The target is a Rieske 2Fe-2S domain-containing protein from Haloferax.

Target sequence: MSDDSRLHFVDSAADFGEGERRIVSLPHGDVAVIHTDKGYRALSNRCPHQDGPVGEGLVSKSLRLCPGGTGVSDLGVDPDRPVVSCPWHGWQFFLEDGRHVSDPQYRIPTFDVVVRDGDVFVVG

Starting nanobody, numbered sequentially along the chain: QVQLVESGGGLVQAGGSLRLSCAASGFSVKSYQMAWYRQAPGKEREWVAAITRRKGAPKYADSVKGRFTISRDNAKNTVYLQMNSLKPEDTAVYYCYVFWRGSYWGQGTQVTVSA

Predicted complex (target, then binder):
Amino acid sequence: MSDDSRLHFVDSAADFGEGERRIVSLPHGDVAVIHTDKGYRALSNRCPHQDGPVGEGLVSKSLRLCPGGTGVSDLGVDPDRPVVSCPWHGWQFFLEDGRHVSDPQYRIPTFDVVVRDGDVFVVG
Amino acid sequence: QVQLVESGGGLVQAGGSLRLSCAASGFSVKSYQMAWYRQAPGKEREWVAAITRRKGAPKYADSVKGRFTISRDNAKNTVYLQMNSLKPEDTAVYYCYVFWRGSYWGQGTQVTVSA
Repeated sequence: MSDDSRLHFVDSAADFGEGERRIVSLPHGDVAVIHTDKGYRALSNRCPHQDGPVGEGLVSKSLRLCPGGTGVSDLGVDPDRPVVSCPWHGWQFFLEDGRHVSDPQYRIPTFDVVVRDGDVFVVG
Repeated sequence: QVQLVESGGGLVQAGGSLRLSCAASGFSVKSYQMAWYRQAPGKEREWVAAITRRKGAPKYADSVKGRFTISRDNAKNTVYLQMNSLKPEDTAVYYCYVFWRGSYWGQGTQVTVSA
């Protein structure tokens, strides 16, 4: 299989502003590409919970536990690890790697995004 | 209702040319990004070309740059793929695609390039 044939055009970067998302069709299913303030993220638009359109859900900030605390847990908002919430049943997944926020056995496939000559592509 | 209908496929010898058409209804081709994909037997569907909304900027996969030209005719609401210097590896079913509140595909048109 040629790796060059795996690039799928999404949009020009000039037309794909922050906070927007696009759905592209790859051989294994639809992929949501989301332009976040931390860059482009791409993940399968199929929630492991009954195939809901997870990539069309609400993007929000996650909570984090601060490692190395000496007592009670340290809890804060982590603006660098946004999540998407499936609109059907509210399951939440990190955009960065597709893992479920509380149950690591669940993961949505994620995809690399390449920007080349001002154009956005997803690698399928 | 959104509909895409491809035509213009056929059998051609290597080095030949074909022009595919994608007639669209239910939306204006100027207002949305339009794309061509192809799927060869036993292979996954791959992106071939796109034309951006409004400006109509053409975009091409590396495997077809310099040989294929995507264009549109807004008056006929039709997108074209001019395929020149065809190779046997271009043999595939070619699909027209738009995302408009959902993914819409045409039925496909077969292109066969003989050695």

All structures and binding outcomes here are computed predictions, not measurements.

## Round 1: K59R

Binder K59, in CDR2, rests against target F9 and D119 and forms a salt bridge with the latter. With K59R, predicted affinity matches that of the starting sequence, which remains the working design. Arginine keeps both contacts and the bridge, so either long, positive side chain seems to serve. Elsewhere, binder R45 loses its hydrogen bond to target S25.

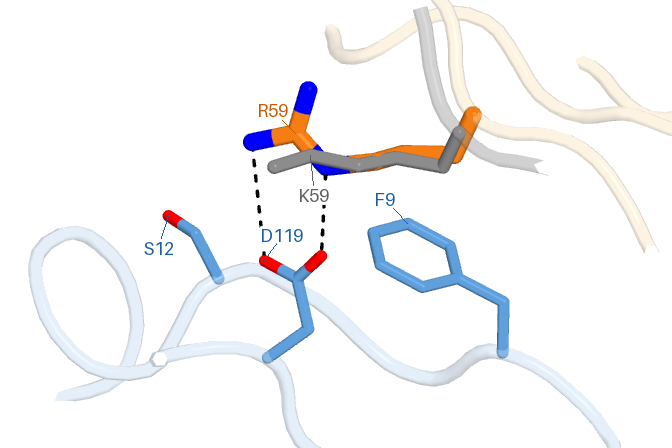
K59R beside target F9, S12 and D119, with the old side chain gray, the new one orange and target residues blue. Only one of the repeated predictions is pictured each time, with dashes for its possible hydrogen bonds; the text goes by what most predictions agree on, which may be fewer bonds.

## Round 2: K59F+Y97L

These substitutions replace the same bridging lysine and CDR3 residue Y97, which lies against target S25. The variant is predicted to bind more weakly than the working design and is dropped. It cannot be placed reliably on the target. Losing the charge opposite target D119 is a plausible cost, but either substitution could be responsible.

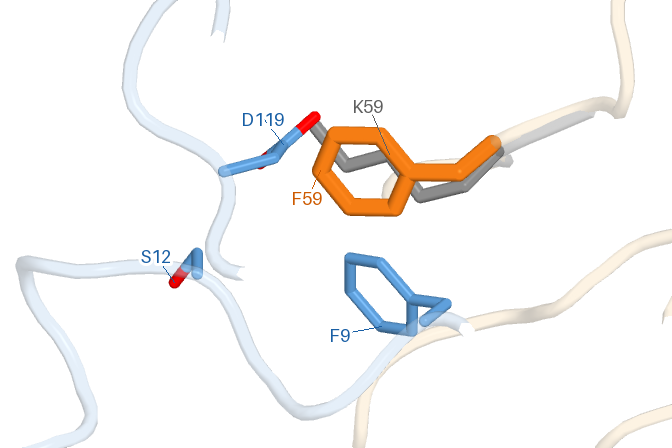
K59F, overlaid on the earlier design's pose, with target F9, S12 and D119.

## Round 3: F99L

In CDR3, binder F99 sets its ring against target I23. The prediction classes F99L as affinity-reducing, so phenylalanine stays. There is no dependable pose to inspect, but leucine is also hydrophobic, which suggests that the ring's size or flat face matters here.

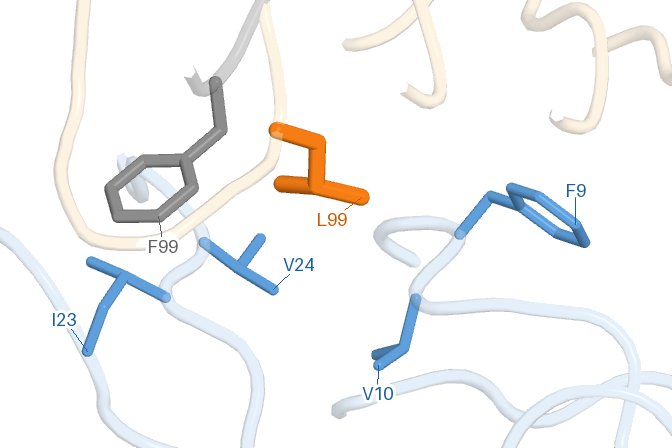
F99L with target F9, V10, I23 and V24.

## Round 4: T52R+F99V

Here we change CDR2 residue T52, which touches target F9, along with the ring on target I23. Predicted binding is diminished, and neither substitution is kept. The binding geometry is uncertain. Valine may fall short as leucine did, and arginine may crowd target F9, but the effects cannot be separated.

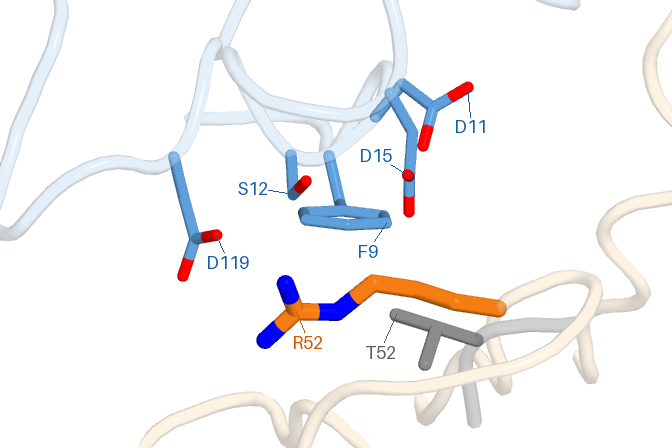
T52R with target F9, D11, S12, D15 and D119.

## Round 5: K55R

Binder K55 sits in CDR2 with no consistent partner on the target. K55R pushes predicted binding upward and enters the working design. The arginine makes no lasting contact at this stage either, so the contacts do not explain the gain.

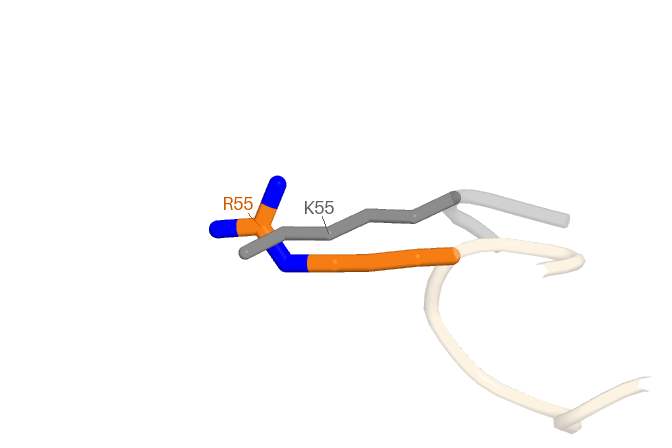
K55R, with no target residue near enough to draw.

## Round 6: R54S+Y97E

Binder R54, in CDR2, only grazes target D15, while binder Y97 leans on target S25. With R54S+Y97E, predicted affinity falls sharply, and the working design stands. No convincing complex emerges. Removing a positive charge and adding a negative one probably suits this acidic target poorly, and losing the tyrosine ring may add to the cost.

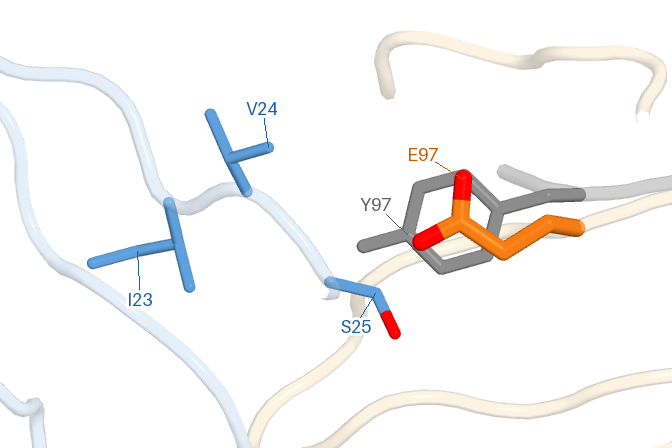
Y97E with target I23, V24 and S25.

## Round 7: Q33E+T52Y

Binder Q33, in CDR1, and T52 both touch target F9, and the glutamine also hydrogen-bonds to the backbone of target V10. The variant is predicted to bind far more weakly and is discarded. Its pose is unresolved. Glutamate cannot donate a hydrogen bond as the amide can, and tyrosine may be too bulky at 52; either could account for the result.

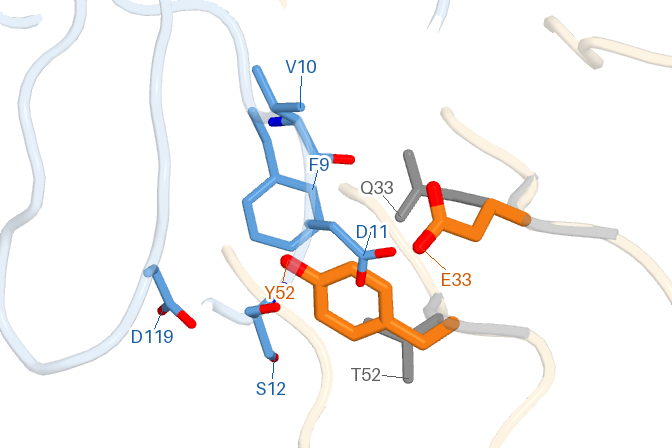
Q33E+T52Y, overlaid on the earlier pose, with target F9, V10, D11, S12 and D119.

## Round 8: K59F

Now K59F is tried alone, replacing the lysine that touches target F9 and pairs with D119. It comes out as strongly affinity-reducing in the prediction, so lysine stays. The variant has no trustworthy pose, but the comparison is useful: arginine is tolerated and phenylalanine is not. The position likely needs a flexible, positive side chain, even with an aromatic target residue next door.

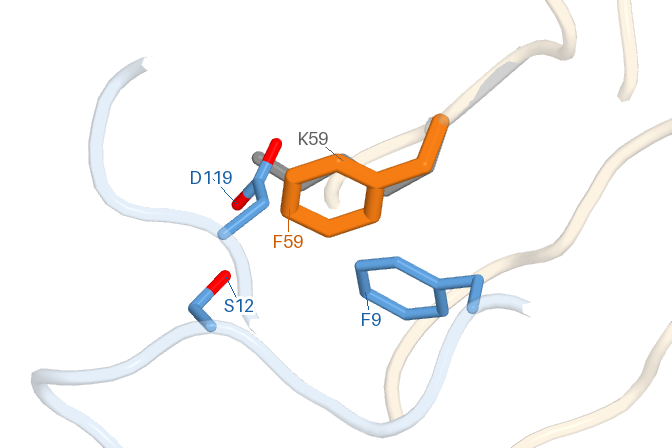
K59F, superposed on the earlier pose, near target F9, S12 and D119.

## Round 9: F99L+S103K

Both substitutions lie in CDR3, where F99 meets target I23 and S103 hydrogen-bonds to target D30. Modelled binding is greatly diminished, and the pair is set aside. The new contacts cannot be read with confidence. F99L is already unfavorable alone, and a lysine near target D30 evidently does not rescue it.

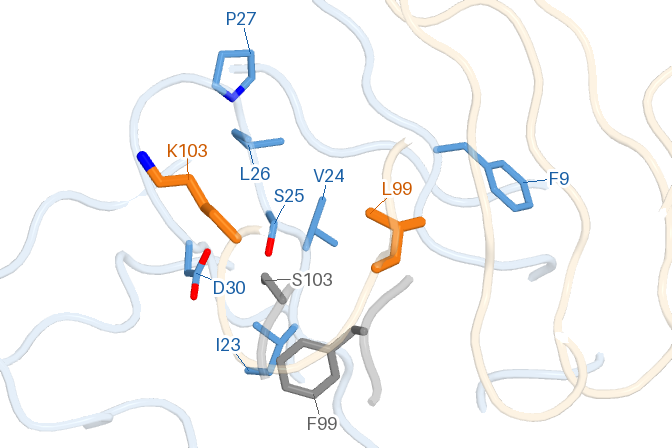
F99L+S103K with target residues including I23, S25 and D30.

## Round 10: R54K

This substitution keeps the positive charge on the binder residue that brushes target D15. R54K moves predicted binding upward and is carried forward. The lysine now settles against D15, though without a salt bridge, and binder K65 is no longer close to the like-charged target R116. A better local fit and less repulsion may both contribute.

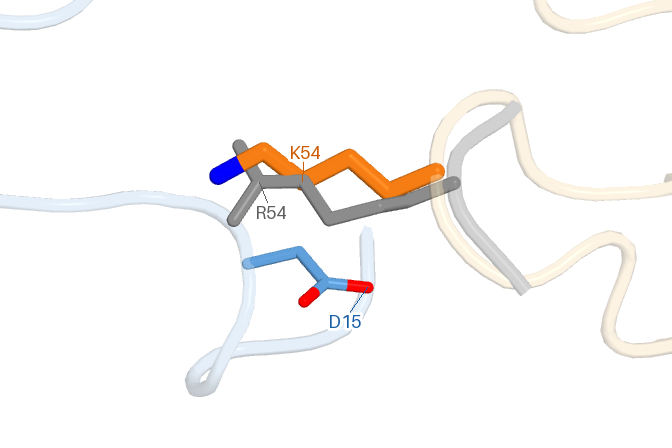
R54K beside target D15.

## Round 11: S28T

Binder S28, in CDR1, has no regular contact with the target. With S28T, computed affinity is about level with the working design, which keeps serine. Threonine finds no partner either, so its extra methyl group presumably has nothing to bury against.

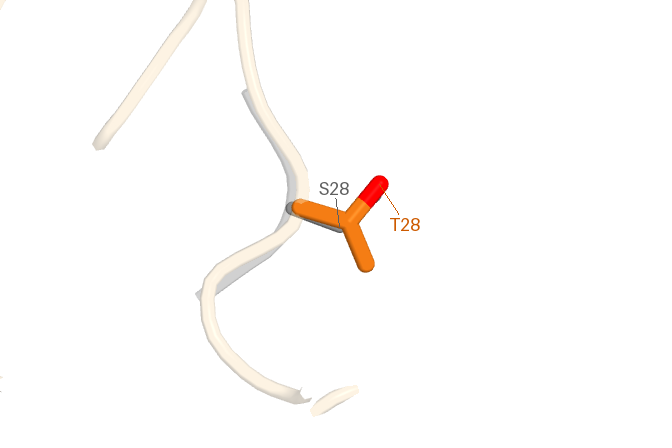
S28T, with no target residue within drawing range.

## Round 12: A57L+F99Y

Binder A57, in CDR2, makes no stable target contact, while F99 lies on target I23. The variant is predicted to bind more tightly and becomes the working design. Y99 retains the I23 contact and adds a hydrogen bond to target E56, and binder R55 gains one to target S12. Tyrosine offers an appealing explanation, since it preserves the ring and supplies a hydroxyl. Still, L57 could help by shaping CDR2 despite having no steady contact itself, so neither substitution can take sole credit.

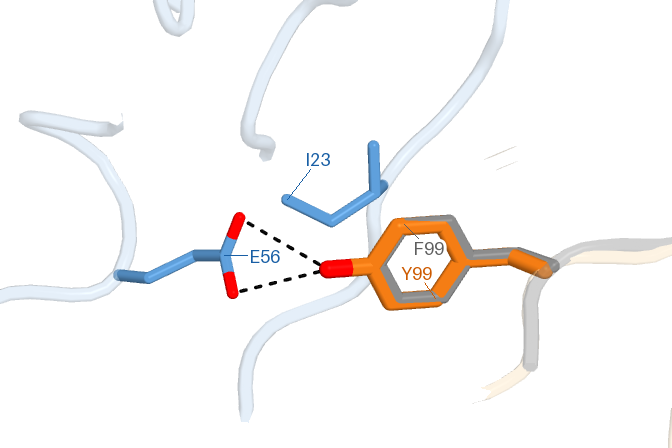
F99Y with target I23 and E56.

## Round 13: R53T+Y99T

In the working design, CDR2 residue R53 has no settled partner, whereas Y99 engages target I23 and E56. The pair is predicted to be strongly affinity-reducing and is not kept. T53 remains unengaged. T99 still touches I23 and hydrogen-bonds to its backbone, but the E56 bond is gone. Binder Y97 gains a bond to the backbone of target S25, while binder E44 loses its bond to target H28. The new bonds may be poor compensation for the ring, although R53T also removes a positive charge.

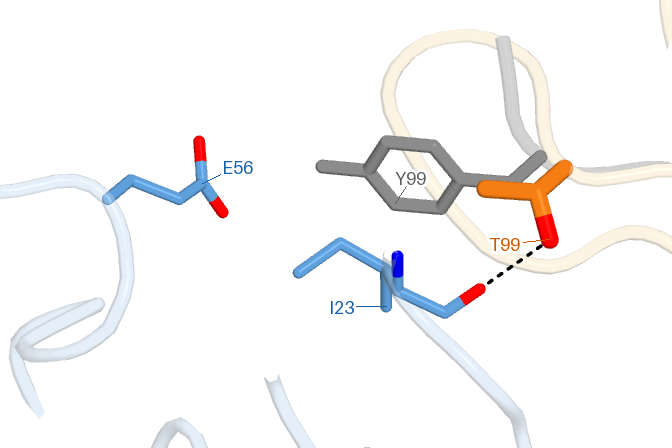
Y99T with target I23 and E56.

## Round 14: T52F+K54G

Here binder T52 starts against target F9, and K54 against target D15, close to the like charge of target R22. Predicted binding is much diminished, leaving the working design unchanged. No clear pose is found. Phenylalanine may overfill position 52, while glycine removes the side chain that meets D15 and may loosen the loop.

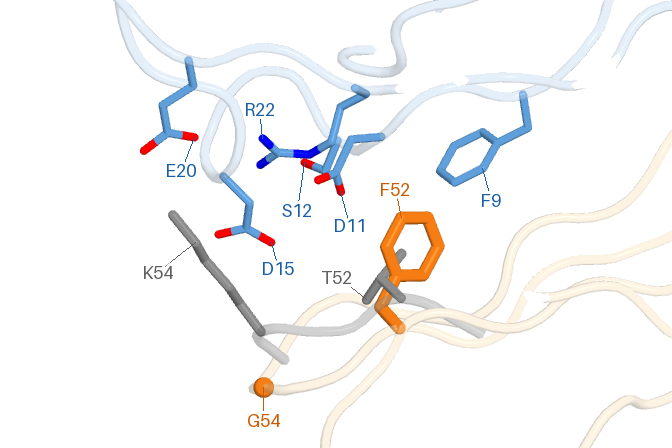
T52F+K54G, overlaid on the earlier pose, with target residues including F9, D15 and R22.

## Round 15: T52R+R53Y

The binder threonine on target F9 changes together with its unengaged neighbor, R53. The pair drives predicted binding steeply downward and is dropped. Again the complex is poorly defined. Every variant with a larger residue at 52 has fared worse, which suggests limited room, though each also carries a second substitution.

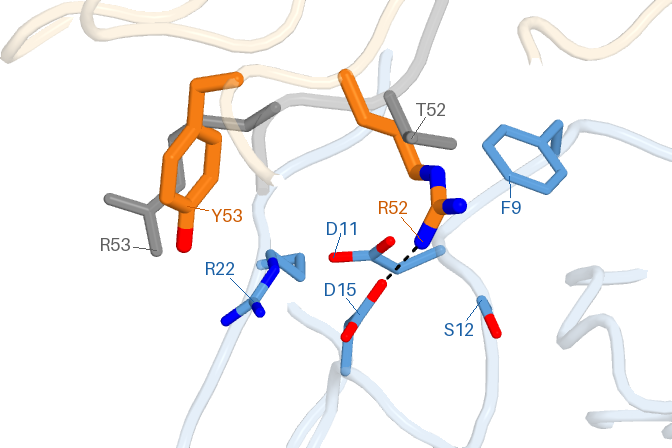
T52R+R53Y with target F9, D11, S12, D15 and R22.

## Round 16: K30S

Binder K30, in CDR1, makes no persistent target contact. With K30S, predicted affinity is essentially unchanged, and the working design keeps lysine. Serine is equally unengaged. Positive charge therefore seems to matter at particular sites more than across the whole binder.

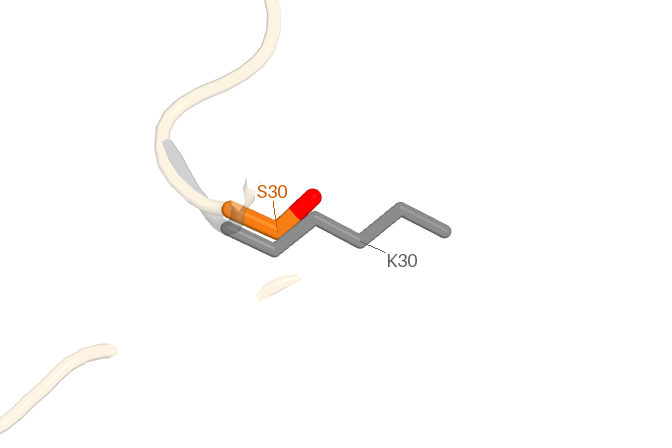
K30S, with no target residue close enough to show.

## Round 17: R101G

Binder R101 lies in CDR3 without a steady hold on the target. The R101G variant and the working design are predicted to bind about equally, so the substitution is not adopted in this round. Glycine adds no contact, and the arginine side chain appears dispensable.

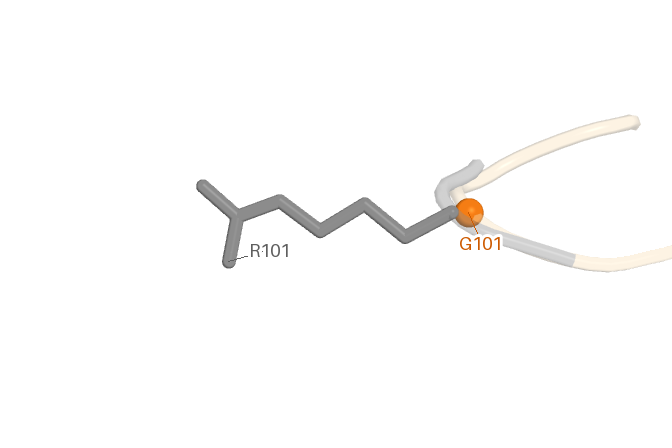
R101G, with no target residue near enough to draw.

## Round 18: R55K

By now binder R55 hydrogen-bonds to target S12 and forms a salt bridge with target D15. Returning it to lysine is affinity-reducing in the prediction, so arginine stays. K55 loses both interactions and only skims D15. Arginine's longer reach and multiple hydrogen-bond donors probably let it serve both partners, and the preference agrees with round 5.

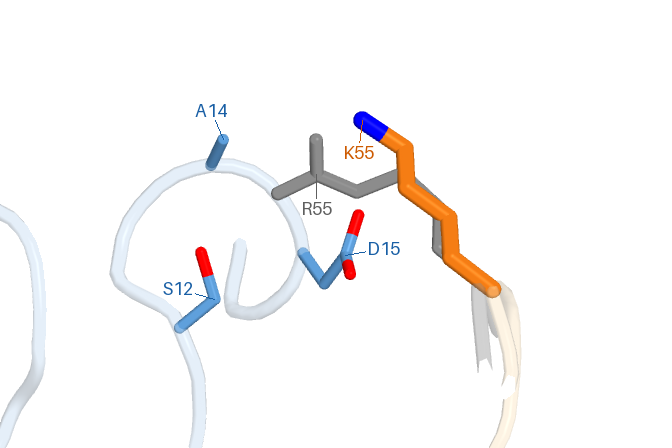
R55K with target S12, A14 and D15.

## Round 19: G56N+R101G

Neither binder G56, in CDR2, nor R101 has a consistent target contact. Predicted binding is enhanced by the pair, and both substitutions are kept. Neither new residue engages the target steadily, so the contacts offer no explanation. Since R101G alone is neutral, the gain points to G56N or to the combination.

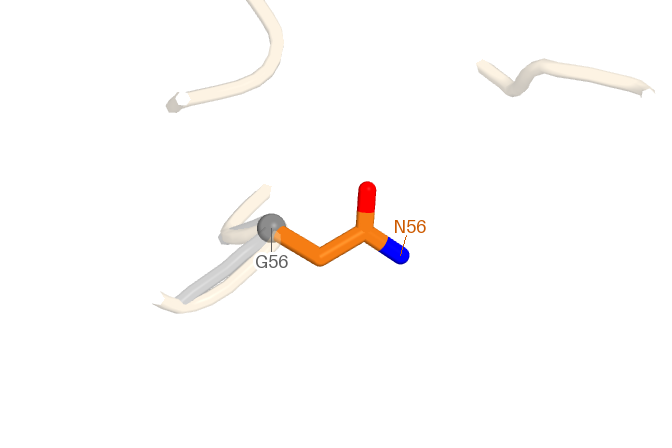
G56N, with no target residue within drawing range.

## The final design

The best design carries R54K+K55R+G56N+A57L+F99Y+R101G. It is predicted to bind far better than the starting nanobody, with moderate confidence in the modelled interface.

Final sequence: QVQLVESGGGLVQAGGSLRLSCAASGFSVKSYQMAWYRQAPGKEREWVAAITRKRNLPKYADSVKGRFTISRDNAKNTVYLQMNSLKPEDTAVYYCYVYWGGSYWGQGTQVTVSA

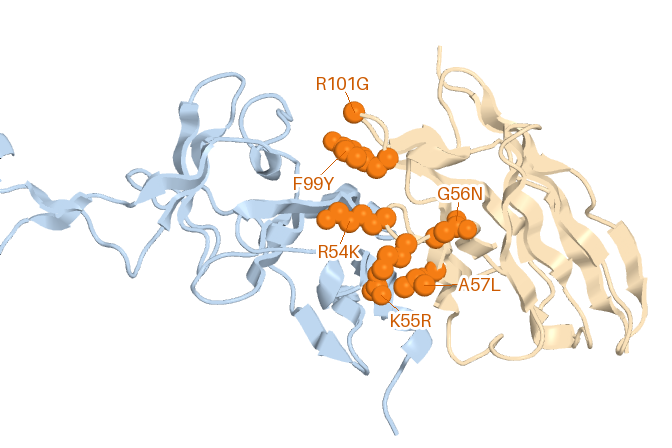
The final complex, with the target pale blue, the binder pale orange and side chains that differ from the start as orange spheres.

## What this target wants

The predictions favor a close fit around target F9, supplied by binder Q33, W47, A50, T52 and K59, with Q33 also bonding to the backbone of target V10. Beside this patch, they favor positive side chains facing acidic ones: lysine or arginine at 59 for target D119, lysine at 54 against target D15, and arginine at 55 for target D15 and S12. The opposite preferences at 54 and 55 show that lysine and arginine are worth testing separately.

In CDR3, they favor an aromatic ring at 99 on target I23, with tyrosine also reaching target E56. The best design retains Y97 and framework W105 against target S25, along with hydrogen bonds from binder S103 to target D30 and from framework E44 and R45 to target H28 and S25, respectively.

The clearest things to avoid, each predicted to weaken binding by itself, are phenylalanine at 59, leucine at 99 and lysine at 55. Bulky residues at 52, loss of the ring at 97 and new acidic residues at the interface also look unfavorable, though that evidence comes only from paired substitutions.